# Side-chain swaps in a minibinder for a Bacillus aspartate phosphatase

The target was an aspartate phosphatase from *Bacillus thuringiensis*, possibly just one domain of it.

Target sequence: MRHVSEVTKNNPNHFKAFFVEAYEYYKINDHNYTDQLIQKGLKLSNDFNNQEFQHRFKILKALNNKVPTLTLETSISEGITYFKQEKLWECVKEYADILALKFYEENNHNKASQYFYMSNTAQKNELEKGALK

Starting binder: NEEEEEEIEELKEELKEIKKVLDKFLEKNGLEKYEVDLFLVKYKDRLLPVVIIKDEKGELHGMLFSKITEDMVDKIKEKIEEVVKEENQ

Modelled complex:
């Protein structure tokens, strides 16, 4: 059941606000509140068919639930495919770094180095666009 | 900050010298289609060398070091030889 205020405030930018807040609560380990915000943000991003935030919320949900790294890799790889298509290189860098650090902490240096490489390449791609200006 | 930037540049120069040696090794051994990239990643307060070997099929094989060492080139050569052996099977 929708709150009347939530229906009347159904703004396309609302799911972005949920994501920003959810990420802040995730960082301070308030996983219950983070999950509540993720559920609301996912619904809104689905209703508006916003694939960028569908992926961001799905990844945050996996992080918040502390899923195994190989499961997280699946979610992040799906998001990165979309982010590359849309040339969202800072998103590619951010999520590749997350995987790289997790694989590094697990002593999987082969995968860690490959995701660090993906992150480094994304950073170069972003800088090249800035240099054309 | 100037001291940190100078240290980073020194490490980058060392990696460039290592790349030159590895490029010559690849050429001498008929592996011109292989590529090796070396770069630094900052992790907390450490600078970690990352090595990426790209084989003839374009597949990536990675190594990660805690620092630059005297035997780093030899370790990378050994890894390249392992990749070549696997690719030829």
């Amino acid at each position: 059941m929708r709150h009347v205020s939530e229906v009347t405030k159904n703004n396309p930018n609302h799911f972005k606000a949920f994501f920003v807040e959810a990420y802040e609560y995730y960082k301070i380990n308030d996983h219950n509140y983070t999950d509540q915000l993720i559920q609301k943000g996912l619904k809104l991003s689905n209703d508006f068919n916003n694939q960028e935030f569908q992926h961001r919320f799905k990844i945050l949900k996996a992080l918040n639930n502390k899923v195994p790294t190989l499961t997280l890799e699946t979610s992040i790889s799906e998001g990165i495919t979309y982010f590359k298509q849309e040339k969202l290189w800072e998103c590619v860098k951010e999520y590749a770094d997350i995987l790289a650090l997790k694989f590094y902490e697990e002593n999987n240096h082969n995968k860690a180095s490959q995701y660090f490489y993906m992150s480094n390449t994304a950073q170069k791609n972003e800088l090249e666009k800035g240099a054309l200006k | 900050n100037e001291e940190e930037e100078e240290e980073i540049e020194e490490l980058k120069e060392e990696l460039k010298e290592i790349k030159k040696v590895l490029d010559k090794f690849l050429e001498k051994n008929g592996l011109e289609k292989y590529e090796v990239d070396l770069f630094l990643v900052k992790y907390k307060d450490r600078l970690l060398p990352v090595v990426i070997i790209k084989d003839e099929k374009g597949e990536l094989h990675g190594m990660l070091f805690s620092k630059i060492t005297e035997d780093m080139v030899d370790k990378i050569k050994e890894k390249i030889e392992e990749v070549v052996k696997e690719e030829n099977q």

All structures and binding outcomes here were computed rather than measured.

## F39Y

F39, on the binder's first strand, sat against the target's F116, Y117 and N120. The F39Y swap sharply decreased predicted affinity. No reliable pose emerged, so any explanation is tentative, but the added hydroxyl may have lacked room or a partner.

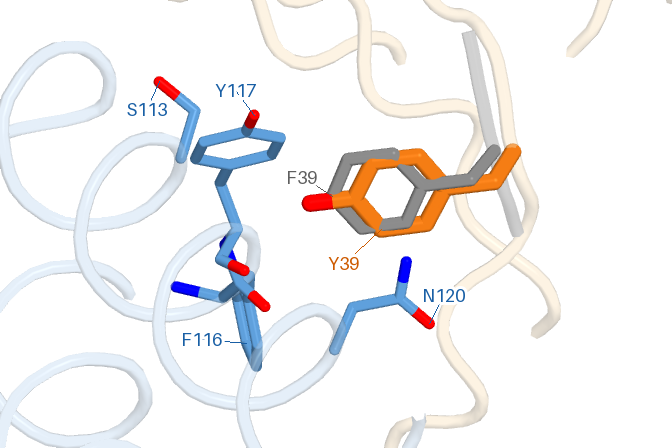
F39Y near target S113, F116, Y117 and N120, with the old side chain in gray, the new one in orange and target residues in blue. Here and below, any dashes link polar atoms that lie close in one sampled model; some don't hold up in repeat predictions, and the text doesn't count them.

## E81M

E81, on the binder's second helix, had no consistent contact with the target. The computed effect of E81M was neutral. Methionine also stayed clear of the interface, which probably explains the indifference, although binder I52 picked up target Q114.

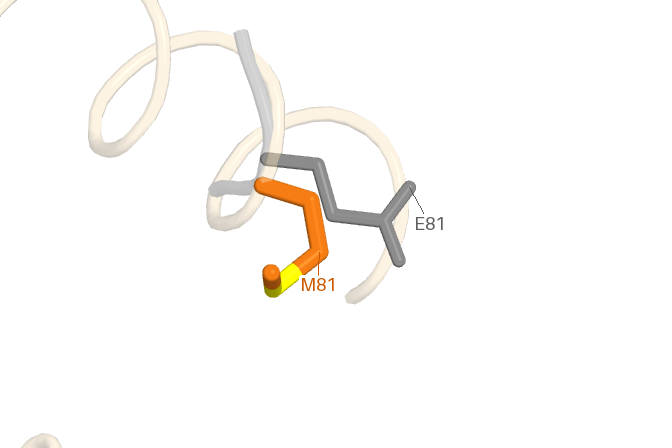
E81M, with no target residue near enough to draw.

## L64Q

On the third strand, L64 nestled against target Y104, H109 and F116. The L64Q design fell far short of the baseline in modelled binding. Glutamine reached the same residues, suggesting that the trouble was a polar amide in an aromatic patch suited to hydrocarbon.

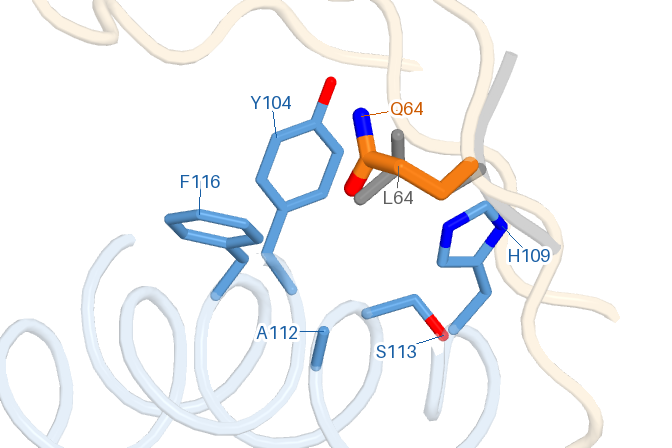
L64Q beside target Y104, H109, A112, S113 and F116.

## G62Y

G62, also on the third strand, made a backbone hydrogen bond to target N110. The G62Y variant was predicted to bind far worse than the baseline. Tyrosine lay against target S113, Q114 and Y117, and the N110 bond disappeared. Binder R46 lost its hydrogen bond to Y104, while V50 and I52 lost touch with S113. In this orientation, the ring may have displaced its neighbors.

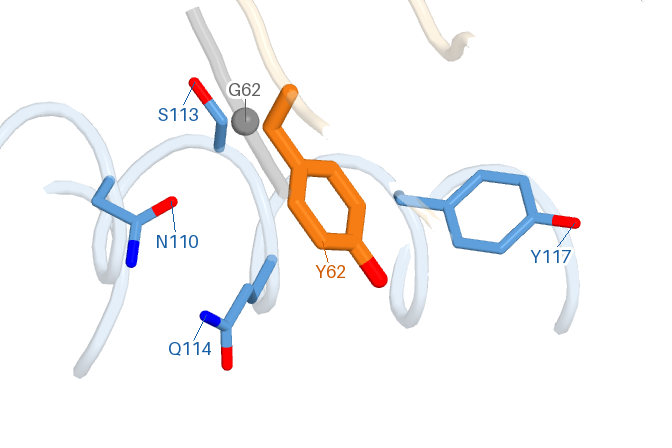
G62Y with target N110, S113, Q114 and Y117.

## V51Y

V51, on the second strand, made no lasting target contact. Swapping it for tyrosine left predicted affinity about the same. The ring only grazed target S113. Binder M63 gained contact with H109, while R46 lost Y104 and V50 lost F116, changes that may have roughly cancelled.

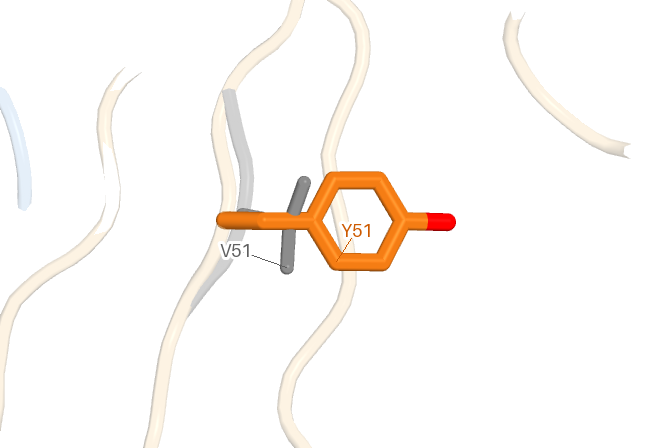
V51Y, with no target residue within drawing range.

## V41H

V41, on the first strand, rested on target F116. The prediction for V41H was strongly unfavorable. Histidine still touched F116, but its larger, polar ring was probably a poor substitute for a compact hydrophobic group.

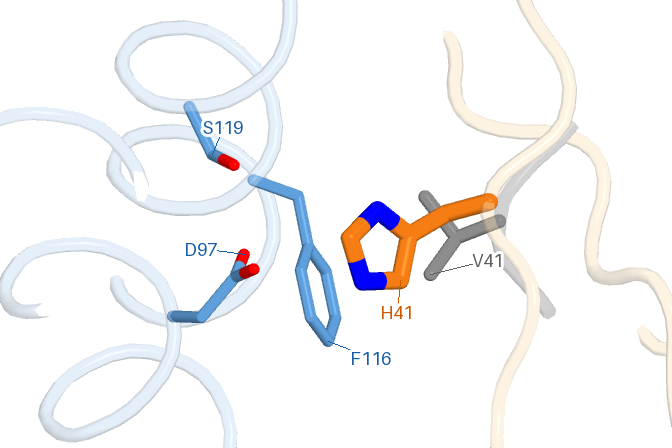
V41H alongside target D97, F116 and S119.

## L60R

L60, on the third strand, leaned on target Q114 and Y117, and its backbone hydrogen-bonded to Q114. With L60R, the binder trailed the baseline badly in computed binding. Arginine kept the backbone bond and the Y117 contact but stopped packing against Q114. It likely gave up a snug nonpolar fit without finding a partner for its charge.

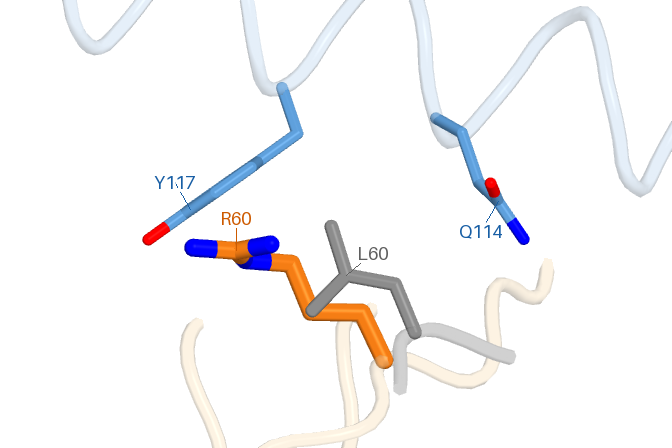
L60R next to target Q114 and Y117.

## L64I

This design replaced L64, the leucine against target Y104, H109 and F116, with its isomer. L64I was predicted to bind better and became the baseline. Isoleucine kept those contacts and added A112 and S113, although binder R46 lost its bond to Y104 and V50 lost F116. Branching closer to the backbone seemingly improved the fit while keeping the hydrophobic character that glutamine lacked.

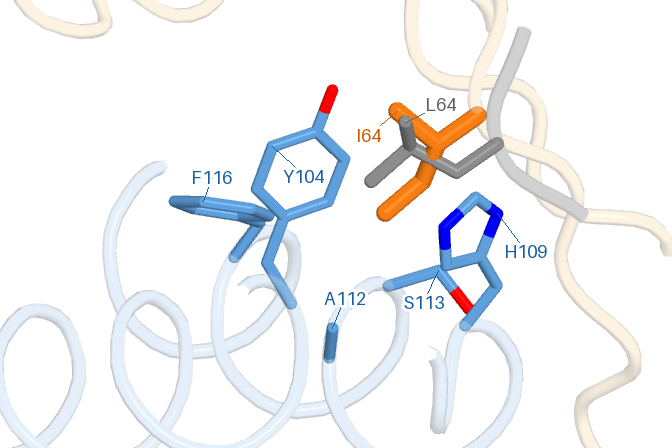
L64I among target Y104, H109, A112, S113 and F116.

## G62F

In the new baseline, G62 only brushed target N110 and S113. G62F increased predicted affinity and was carried forward with L64I.

The pose shifted, and the ring settled against target Y104, H109, A112, S113 and F116. Binder D37 gained packing and a hydrogen bond with N120, plus a salt bridge to K124. Meanwhile, binder F39 left Y117, and Y43 and L48 left Y104.

Phenylalanine apparently filled a hydrophobic patch that the earlier tyrosine had not reached. The two were tested with different residues at position 64, so the contrast cannot be pinned on the hydroxyl alone.

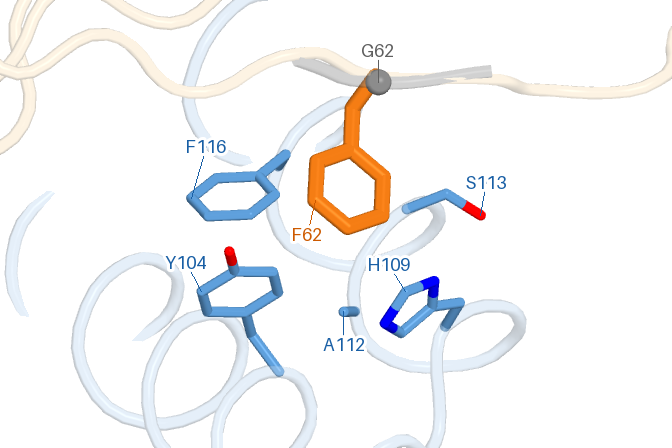
G62F with target Y104, H109, A112, S113 and F116, the old binder superimposed on the new pose.

## Y43F

Y43, on the first strand, touched target L101 and hydrogen-bonded to E105. Y43F came out neutral in the prediction. Phenylalanine kept L101 and gave up the hydrogen bond, which suggests that the bond contributed little.

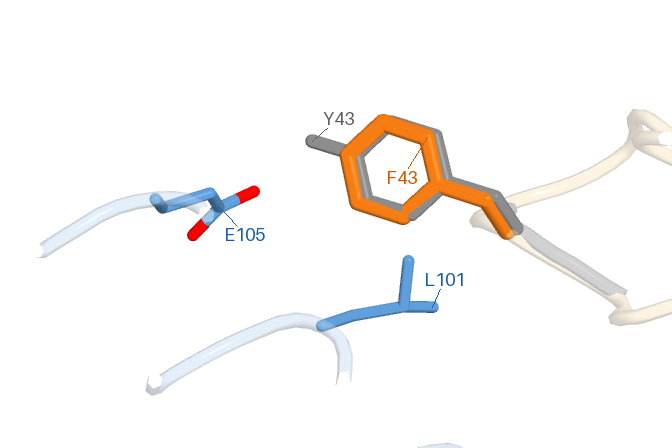
Y43F beside target L101 and E105.

## L38P

L38 lay on the first strand without any regular target contact. The L38P design outperformed the baseline in modelled binding, and the swap joined L64I and G62F.

Proline made no regular contact either. Elsewhere, binder K42 gained a backbone hydrogen bond to target D97, K44 met Y26 and L48 met L101, while Y43 lost its bond to E105. Proline restricts the backbone, so it may have helped indirectly by adjusting how the strand met the target.

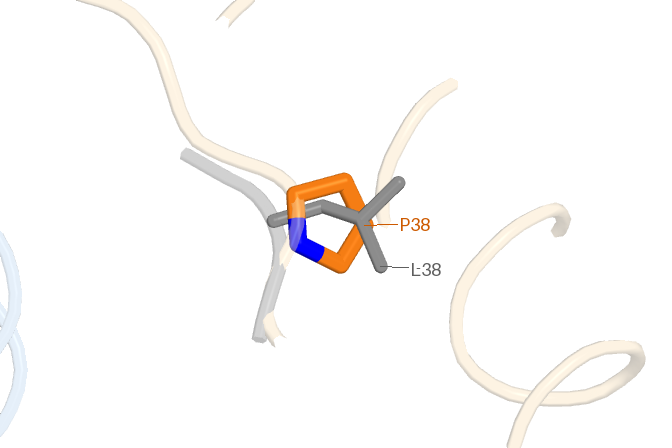
L38P, with no target residue close enough to show.

## L40E

The backbone of L40, on the first strand, hydrogen-bonded to target K93. L40E was predicted to bind about as well as the baseline. Glutamate retained that bond and added one to target Q123, perhaps worth little because water competes for such polar groups.

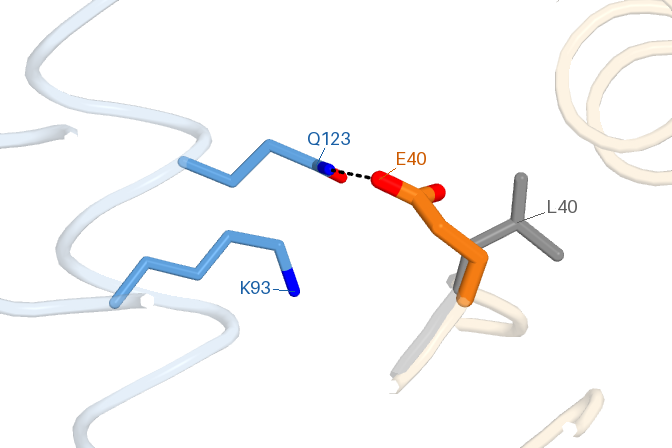
L40E near target K93 and Q123.

## V50A

V50, on the second strand, was back against target F116 in this baseline. Trimming it to alanine decreased predicted affinity. Alanine made no stable target contact, and binder E35 lost its hydrogen bond to Y117. The smaller side chain probably left a gap over F116.

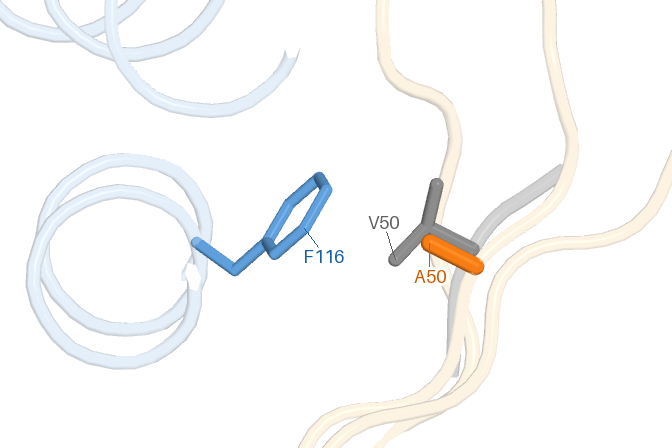
V50A opposite target F116.

## V50L

The same valine on target F116 was next swapped for leucine. The computed effect was strongly unfavorable. Leucine still touched F116, but binder D37 lost its hydrogen bond to N120, K42 lost its backbone bond to D97, and K44 left Y26. Together with V50A, this suggested a valine-sized space, with extra bulk pushing other contacts apart.

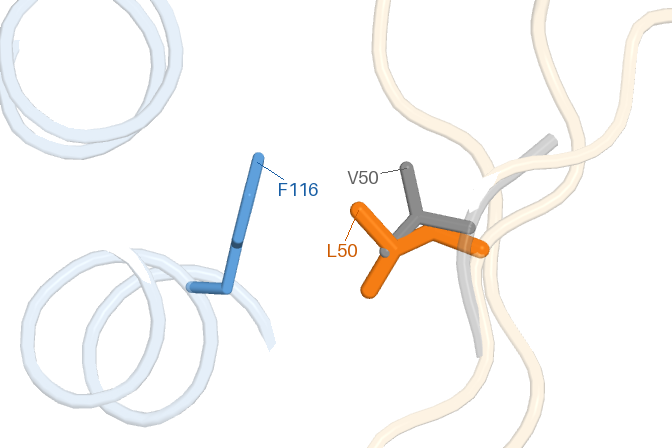
V50L facing target F116.

## E35D

E35, on the first strand, hydrogen-bonded to target Y117. The E35D design roughly matched the baseline in predicted binding. The shorter aspartate formed a salt bridge with target K124 instead, apparently an even trade.

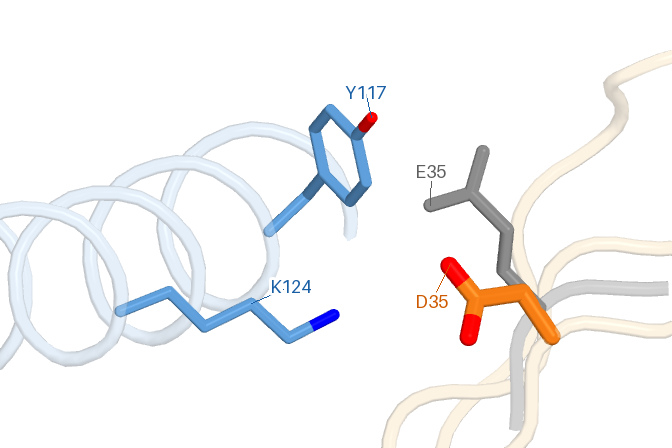
E35D with target Y117 and K124.

## D37N

Nearby, D37 packed against and hydrogen-bonded to target N120 while forming a salt bridge with K124. D37N was expected to bind much like the baseline. Asparagine preserved both N120 interactions and lost the salt bridge, implying that the charge was dispensable.

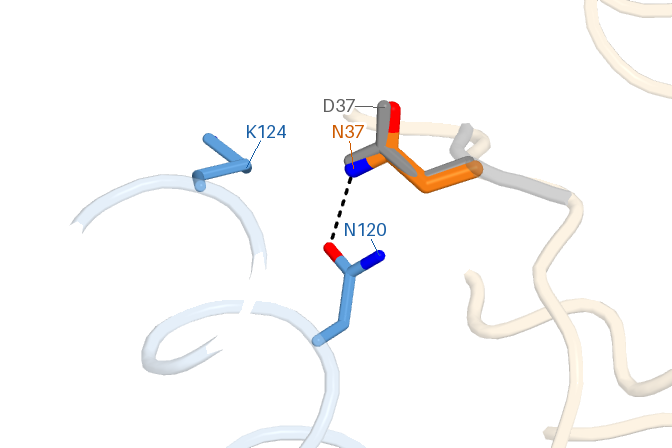
D37N beside target N120 and K124.

## V41E

By this point, V41 touched target D97, L101 and F116. V41E drastically decreased predicted affinity, and the complex had no dependable pose. Placing a negative charge against hydrophobic residues and next to D97 was plausibly costly. As with histidine, a larger, polar side chain seemed ill suited here.

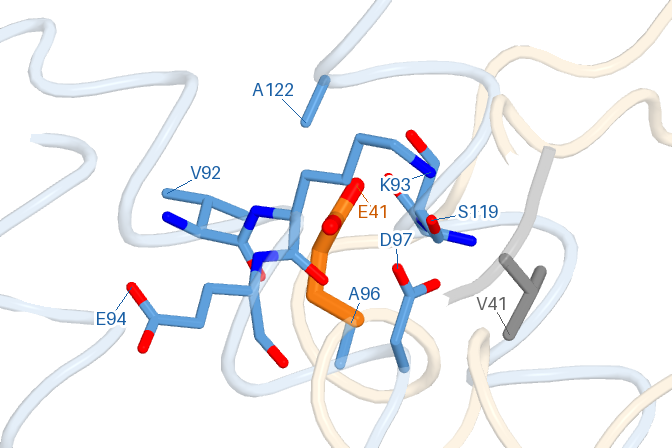
V41E superimposed on the earlier design's pose, with target residues including K93, A96, D97 and S119.

## The resulting binder

The best design carried L38P, G62F and L64I. It was predicted to bind far better than the starting binder, with a confidently modelled interface.

Final sequence: NEEEEEEIEELKEELKEIKKVLDKFLEKNGLEKYEVDPFLVKYKDRLLPVVIIKDEKGELHFMIFSKITEDMVDKIKEKIEEVVKEENQ

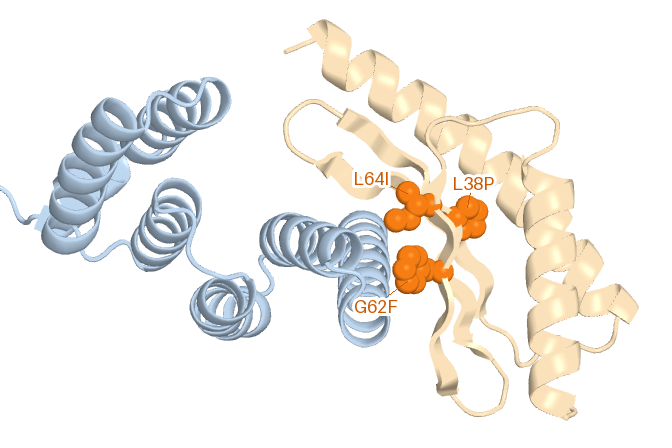
The final complex, with the target in pale blue, the binder in pale orange and side chains that differ from the start as orange spheres.

## What this target wants

The predictions favor a close-fitting hydrophobic sheet laid across the target's helices, centered on F116. Binder F39, V41, V50, F62 and I64 all touched that residue. The preferred side chains were phenylalanine at 39, compact valines at 41 and 50, and isoleucine at 64. With that isoleucine present, phenylalanine at 62 covered the patch around target Y104, H109, A112 and S113. Leucine was favored over arginine at 60, beside target Y117.

Proline at binder position 38 was favored too, probably for its effect on the backbone. In the final model, the backbones of binder L40 and K42 bonded to target K93 and D97, and the loop residues K44 and D45 reached target K27. Polar side-chain contacts were more forgiving, since swaps at binder positions 35, 37, 40 and 43 added, traded or removed them with little predicted effect.

The predictions argue against polar or charged replacements at binder positions 41, 60 and 64, shrinking or enlarging V50, and tyrosine at 39 or, at least alongside L64, at 62.